# Design review: a nanobody against a Lactiplantibacillus bacteriocin immunity protein

Target, a bacteriocin immunity protein or one domain of it: MFLKSKRPAILNQVGDLVQNSTISPAERQLLLAAQKGLASGHYDEQVAQQLKRQLSVLAMNRHLTPAMTSFFIELSRQYLGYGQRGMVSLW

Starting binder, a 116-residue nanobody: QVQLQESGGGLVQAGGSLRLSCAASGNISSRYVLGWYRQAPGKEREFVAGILLGSTDYADSVKGRFTISRDNAKNTVYLQMNSLKPEDTAVYYCAARDVITDASYWGQGTQVTVSS

Here is the predicted structure of the unmutated complex.
Amino acid sequence: MFLKSKRPAILNQVGDLVQNSTISPAERQLLLAAQKGLASGHYDEQVAQQLKRQLSVLAMNRHLTPAMTSFFIELSRQYLGYGQRGMVSLW
Amino acid sequence: QVQLQESGGGLVQAGGSLRLSCAASGNISSRYVLGWYRQAPGKEREFVAGILLGSTDYADSVKGRFTISRDNAKNTVYLQMNSLKPEDTAVYYCAARDVITDASYWGQGTQVTVSS
């Protein structure tokens, strides 16, 4: 079992957002899956990257609510950088 | 606020390849959805491909043949078009949309003509 040195504050917000009455069912489902991954001991970065990819699809289709848009932008800021390079072909 | 300029269009034979570029002016934040649309004569403008934070999406008609990518250092988005068909003939437009404000910006378009 990994000892996680610390969990970024942004991932602690997942539990609060799951309870937020203004988010959509699709958004809530993604957050519940992320919450389960974090509870199951998956790496925080792995969970965050998957959640970011899933939320990006909603963002591209204009399906993010305001609360989730704010969360998505901050999540993307904290997990932006060379960790994303392997997901994007330079073509 | 955001100005877009396409380049790379031209005439190409069926089965060929072409790469479009879209240079964006200013600093584009990571919150912009960048994409390509196309409009053939007599048809509605249609979505081709989009990219946001490394995630991509494609129209079914181009999936597997076209690849969208972004070079953040150059503020440029690319569309690599392979296995081109005459039905890909269109004016291709670069577009940017701010996820937060929903404001959209469009380039002037570049002609792609695929001959048989």

The site was mostly helical, comprising target Q49, K52, R53, S56, V57, A59, M60, N61, T69, F72, I73, S76 and R77, along with the loop residue R62. Numbering is sequential along each chain and follows no antibody scheme.

All structures and outcomes here are model predictions, and none was measured. Each trial applied its replacements to the best binder so far, called the reference. The first reference was the starting binder, which the model could not place reliably on the target.

## 1. G50I and G54W

Both binder glycines lay in CDR2, with no contacts that could be assigned. Relative to the reference, G50I with G54W made the nanobody a poorer predicted binder, and both were dropped. The added bulk produced no dependable pose, leaving no contacts to explain the loss.

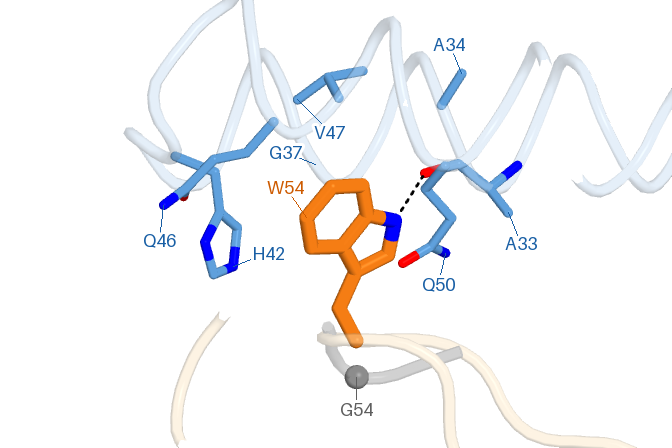
G54W near target H42, Q46, V47 and Q50, with the old binder overlaid on the new pose, the old side chain gray, the new one orange and target residues blue. Throughout, dashed lines are the polar contacts of just the one model drawn; the text follows the consensus of the predictions, so the two can differ.

## 2. I51F and L52Y

These replacements put aromatic rings at two aliphatic CDR2 positions whose partners were unknown. After them, the binder showed a loss in predicted affinity, and neither was kept. Its placement remained uncertain, so the cause was unclear.

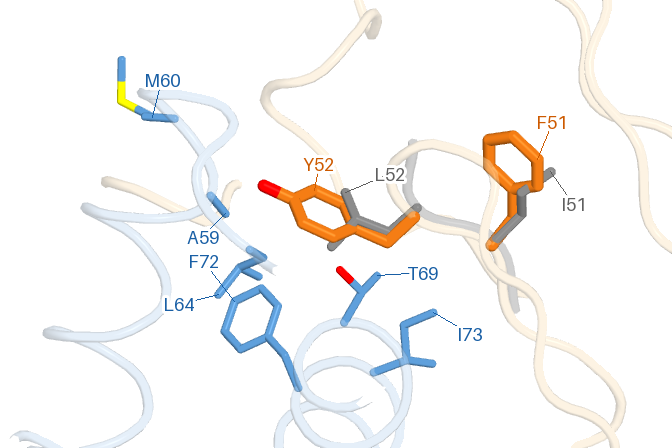
L52Y and I51F near target M60, F72 and I73, with the old binder overlaid on the new pose.

## 3. S55Q and V99I

Binder S55 in CDR2 and V99 in CDR3, neither with a known partner, were both lengthened. The predicted effect on binding was positive, and the pair entered the reference.

A defined pose emerged, with Q55 against target R53 and S56, and I99 against target A59, F72 and I73. The longer side chains may have reached a polar edge and a hydrophobic patch, respectively, though their contributions were not separated.

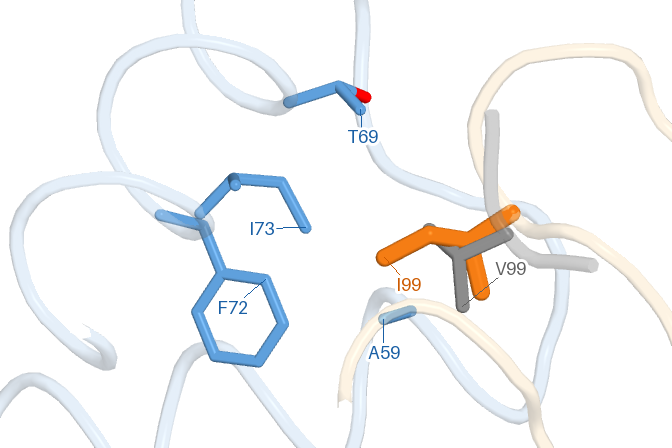
V99I with target A59, T69, F72 and I73.

## 4. S30F and L52V

Binder S30 in CDR1 had no stable contact, while L52 lay against target S56, M60 and F72. Together, S30F and L52V made a much better predicted binder, and both were carried forward.

F30 met target L90 and W91, and V52 kept the leucine's partners. Binder F47, L53 and Q55 also gained contact with target M60, I73 and K52, respectively. The smaller valine may have let CDR2 settle closer, or the new ring may have added useful packing.

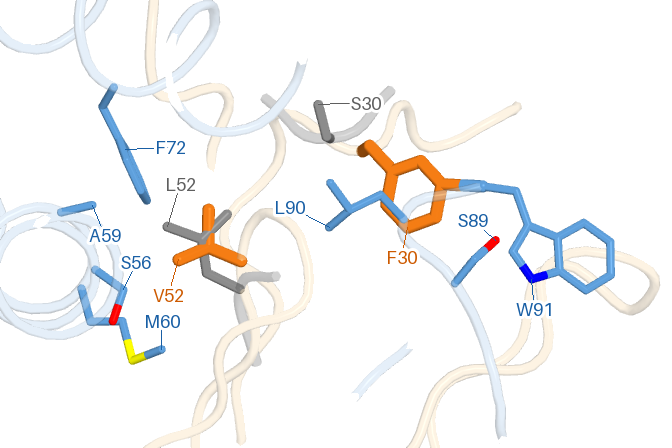
L52V and S30F with target S56, M60, F72, L90 and W91.

## 5. L53H and I100E

Binder L53 in CDR2 rested on target F72, I73 and S76, and I100 in CDR3 also touched target I73. After L53H and I100E, the binder showed a large loss in predicted affinity, and the reference stood.

H53 hydrogen-bonded to target S76 and touched K52 and F72, but left I73, where E100 remained. Several contacts gained in trial 4 disappeared. A hydrogen bond probably could not repay the cost of putting polar and charged groups on a hydrophobic patch.

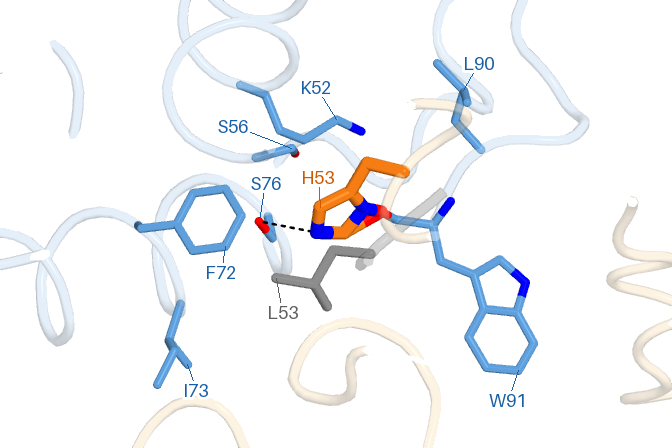
L53H with target K52, F72, I73 and S76.

## 6. V33S and L53I

Binder V33 in CDR1 touched target A59 and M60, and L53 covered target F72, I73 and S76. The predicted effect of V33S with L53I was strongly negative, and both were discarded.

The model no longer settled on a pose. Serine may have removed nonpolar cover from target M60, or isoleucine's branch near the backbone may have fitted poorly where leucine had lain.

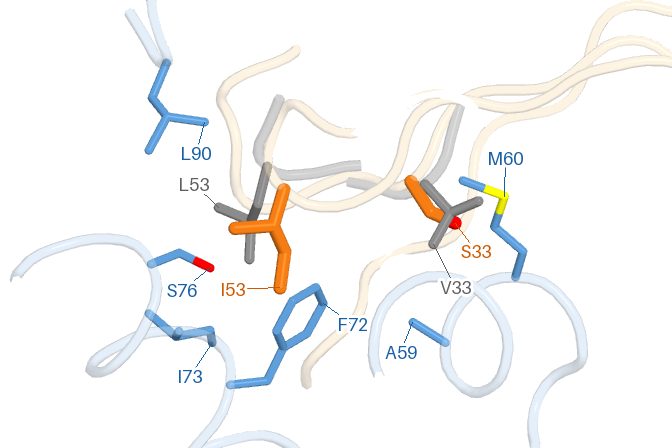
L53I and V33S near target A59, M60, F72 and I73, with the variant overlaid on the earlier pose.

## 7. D57I and R97K

Binder D57 in CDR2 touched target M60. R97 in CDR3 hydrogen-bonded to the backbone of target A59 and M60 and lay against target R62, despite their like charges. Relative to the reference, D57I with R97K gave a poorer predicted binder and was not retained.

I57 touched target S56 and V57, while K97 bonded to the backbone of target A59 and R62. Binder D102 shifted to target H63, and both it and binder S104 lost their bonds to target R62. That disrupted polar network may have caused the loss.

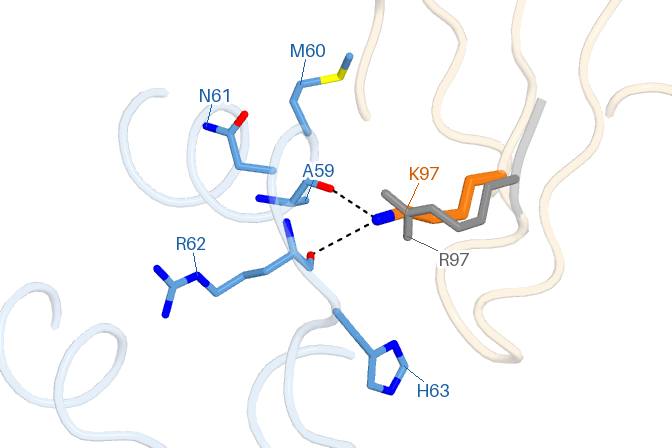
R97K with target A59, M60, R62 and H63.

## 8. D57P

Binder D57, still beside target M60, was replaced alone. After D57P, the binder showed a gain in predicted affinity, and proline joined the reference.

P57 lay against target S56, V57 and M60. Binder framework residue Y37 now touched target M60 and hydrogen-bonded to its backbone, a bond that binder R97 gave up. Binder Q55 also bonded to target Q49. Proline probably helped by removing a charge from a largely nonpolar contact and stiffening the end of CDR2.

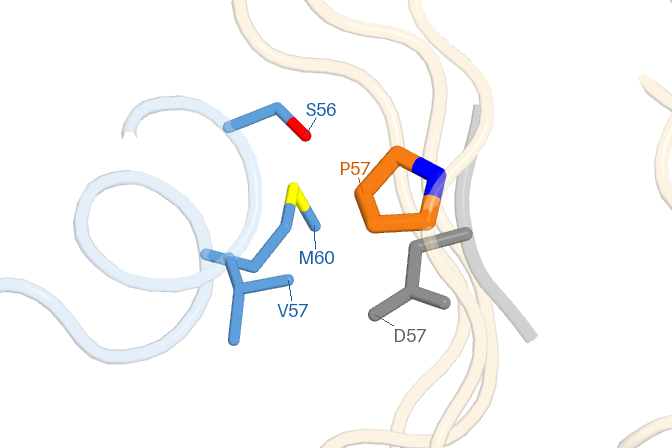
D57P with target S56, V57 and M60.

## 9. D102N and S104D

In CDR3, binder D102 formed a salt bridge with target R62, and S104 hydrogen-bonded to the same arginine. The predicted effect of D102N with S104D was roughly neutral, so the reference was unchanged.

N102 had no lasting contact, and D104 took over the salt bridge. Target R62 seemed to accept an acidic partner from either position.

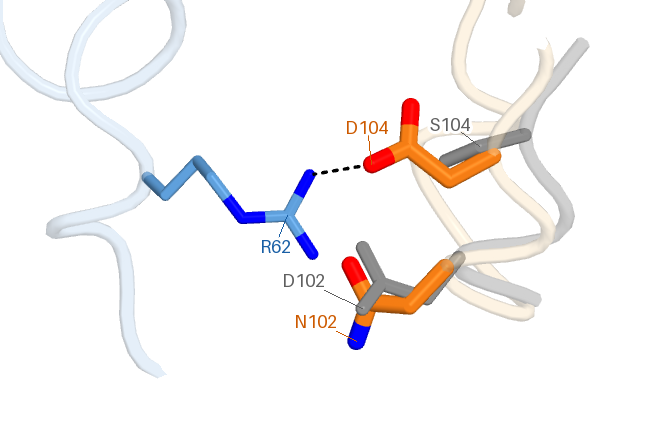
S104D and D102N with target R62.

## 10. Q55S and I99V

Binder Q55 bonded to target Q49 and lay along K52, R53 and S56, while I99 touched target T69 and I73. Restoring the starting residues with Q55S and I99V made a far poorer predicted binder, and the reversal was rejected.

No reliable pose remained. In line with trial 3, at least one of the longer side chains appeared necessary even after the intervening gains.

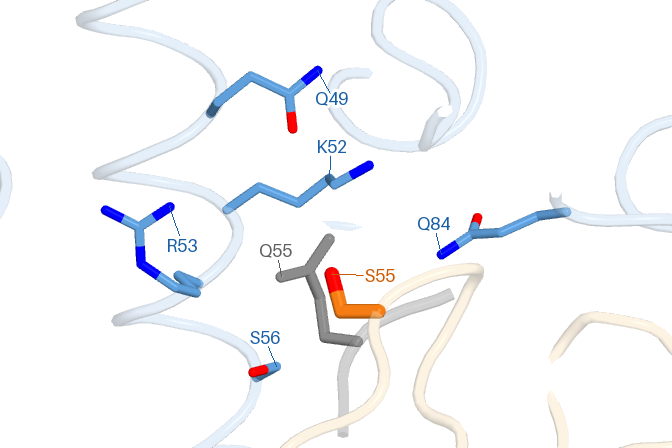
Q55S with target Q49, K52, R53 and S56.

## 11. P57K and D102E

Binder P57 sat on target S56, V57 and M60, and D102 paired with target R62. After P57K and D102E, predicted affinity fell sharply, and neither was kept.

The pose became uncertain. Since D102E preserved the charge, lysine was the likelier cause, bringing a flexible, positive side chain to an already basic face, but it was not tested alone.

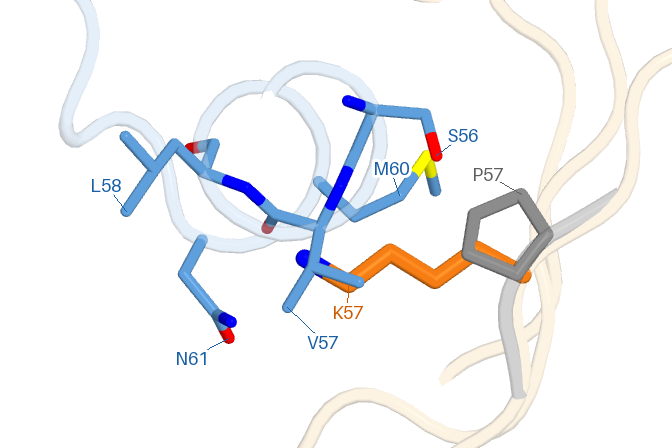
P57K near target S56, V57 and M60, with the variant overlaid on the earlier pose.

## 12. F30I and Q55G

Binder F30 touched target W91, and Q55 spanned target Q49, K52, R53 and S56. The predicted effect of F30I with Q55G was strongly negative, and the reference stood.

The model could not place this variant with confidence. Glycine removed the glutamine's reach and probably loosened CDR2, although losing the ring at binder position 30 may also have mattered.

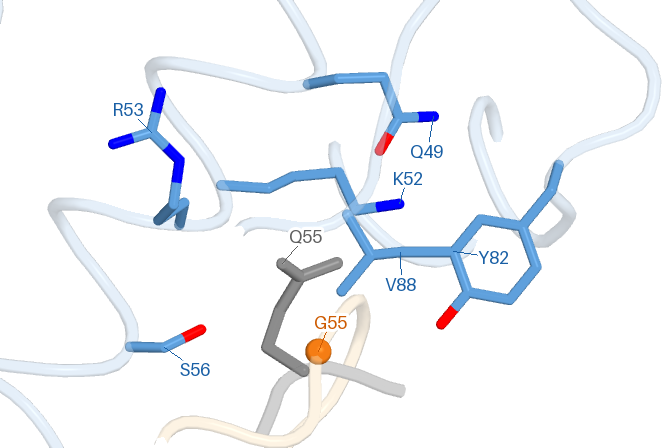
Q55G with target Q49, K52, R53 and S56.

## 13. F30M and L53I

Binder F30 lay against target W91, and L53 against target F72, I73 and S76. Relative to the reference, F30M with L53I made a much poorer predicted binder, and both were dropped.

As in trial 6, a variant carrying I53 had no dependable pose. This suggested that leucine's shape mattered, though L53I had a companion both times.

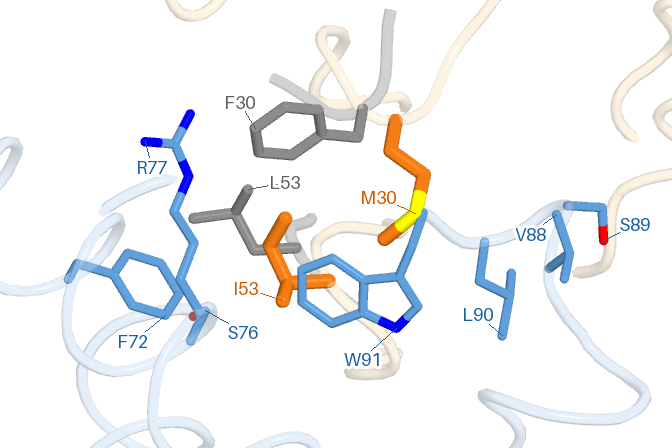
L53I and F30M near target F72, S76, L90 and W91, with the variant overlaid on the earlier pose.

## 14. F30L and I51V

Binder F30 touched target W91, whereas I51 in CDR2 had no regular partner. After F30L and I51V, the binder showed near parity in predicted affinity, and the reference was retained.

L30 made no stable contact, and V51 only grazed target M60. The ring's contact with target W91 thus looked dispensable, pointing toward Q55G and L53I as the main causes of the previous two losses.

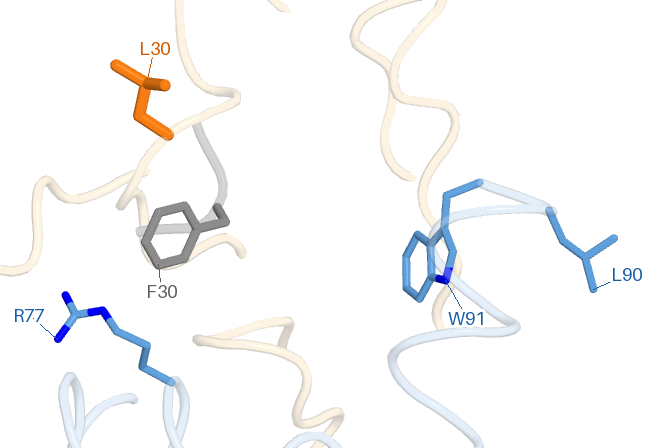
F30L with target R77, L90 and W91.

## 15. Q55D and S104Q

Binder Q55 bonded to target Q49 and touched K52, R53 and S56, while S104 bonded to target R62. The predicted effect of Q55D with S104Q was strongly negative, and neither was adopted.

Q104 preserved the bond to target R62, but D55 touched only target K52, and binder Y37 lost its hold on target M60. Even beside basic residues, aspartate's charge apparently could not substitute for glutamine's length and amide.

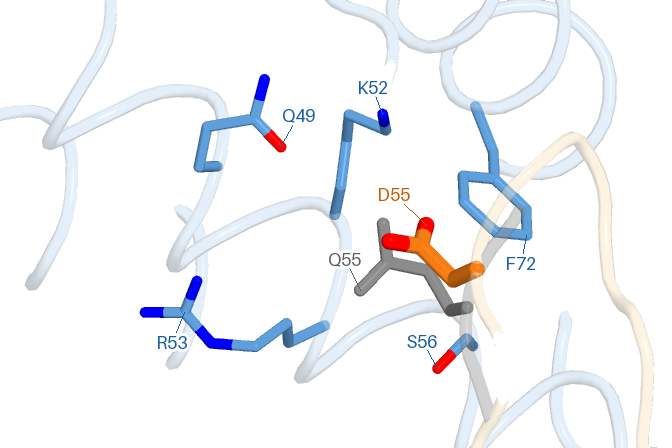
Q55D with target Q49, K52, R53 and S56.

## 16. G54L and I99V

Binder G54 had no consistent contact, and I99 rested on target T69 and I73. Together, G54L and I99V made a far poorer predicted binder and were discarded.

No trustworthy pose was found. Valine may have been too short for the patch, or the CDR2 turn may have needed glycine's flexibility, which would also fit trial 1.

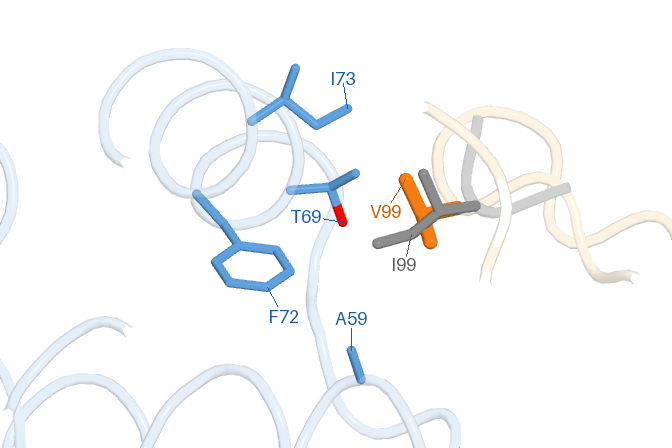
I99V with target A59, T69, F72 and I73.

## 17. S104D

Binder S104, hydrogen-bonded to target R62, was now replaced alone. After S104D, predicted affinity was about level with the reference, which stayed in place.

D104 formed a salt bridge with target R62 while binder D102 lost its own. One ion pair seemed simply to displace the other.

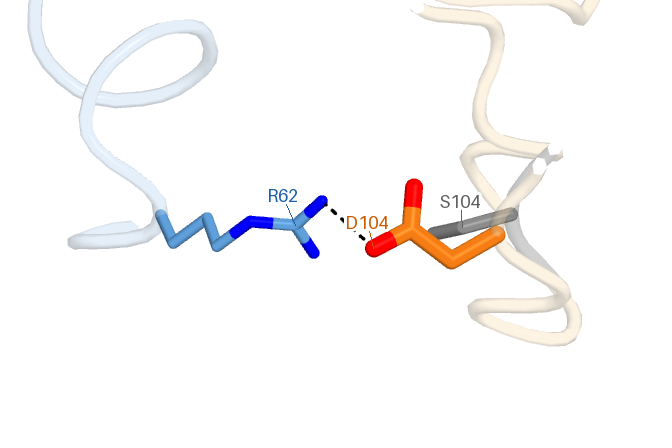
S104D with target R62.

## 18. R31Y and S104D

Binder R31 in CDR1 had no steady partner, and S104 bonded to target R62. The predicted effect of R31Y with S104D was positive, and both entered the reference.

Y31 hydrogen-bonded to target R77, and D104 again took the salt bridge from binder D102. Binder Q55 and I100 lost contact with target R53 and I73, respectively. Because S104D alone had been neutral, the gain most likely came from R31Y, which exchanged a positive charge near a target arginine for a hydrogen-bonding partner.

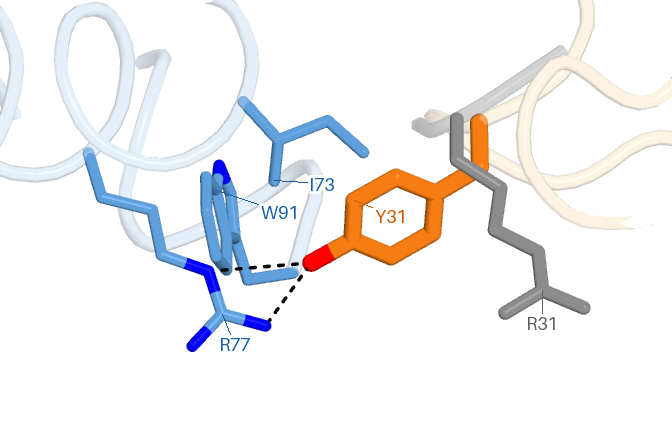
R31Y with target I73, R77 and W91.

## 19. R97K

Binder R97 bonded to the backbone of target A59 and lay against target R62. Relative to the reference, R97K made a far poorer predicted binder and was rejected.

The pose shifted, K97 landed on target M87, and binder Y31 and V33 lost target R77 and M60, respectively. Since the charge was unchanged, arginine's longer reach and flat guanidinium group probably mattered. Lysine had reached the backbone in trial 7, but that variant also lost ground.

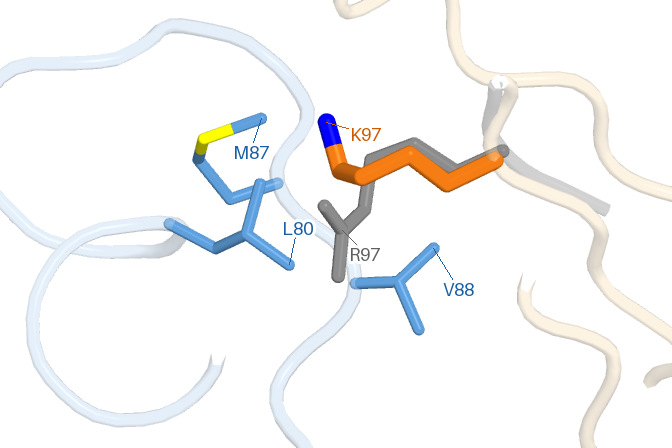
R97K near target L80, M87 and V88, with the old binder overlaid on the new pose.

## The resulting design

The best design came from trial 18: QVQLQESGGGLVQAGGSLRLSCAASGNISFYYVLGWYRQAPGKEREFVAGIVLGQTPYADSVKGRFTISRDNAKNTVYLQMNSLKPEDTAVYYCAARDIITDADYWGQGTQVTVSS

It carried S30F, R31Y, L52V, S55Q, D57P, V99I and S104D. Its interface was modelled confidently, and it was predicted to bind far better than the starting nanobody.

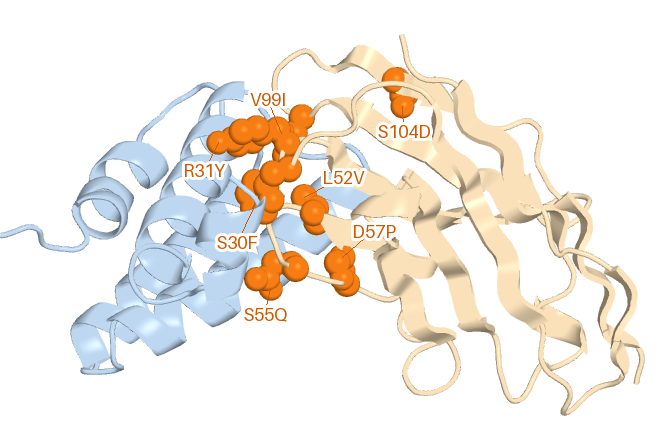
The whole final complex, with the target pale blue, the binder pale orange and side chains that differ from the start as orange spheres.

## What this target wants from a binder

The predictions favored a closely fitted nonpolar center. Binder V33, Y37 and F47 surrounded target M60, while V52, L53 and I99 covered the patch formed by target T69, F72 and I73. Compact, uncharged P57 suited target S56 and V57.

At the edges, they favored glutamine at binder position 55 along target K52 and S56, tyrosine at 31 for target R77, and arginine at 97 for the backbone of target A59. An acid at either 102 or 104 served target R62, with no predicted benefit from having both.

The clearest replacement to avoid was R97K. Paired trials also argued, less conclusively, against shortening binder Q55 or I99, changing L53, enlarging G54, putting lysine at 57, or making V33 or I100 polar. Similar chemistry offered little protection in these models, where side-chain length and shape appeared to matter as much as polarity.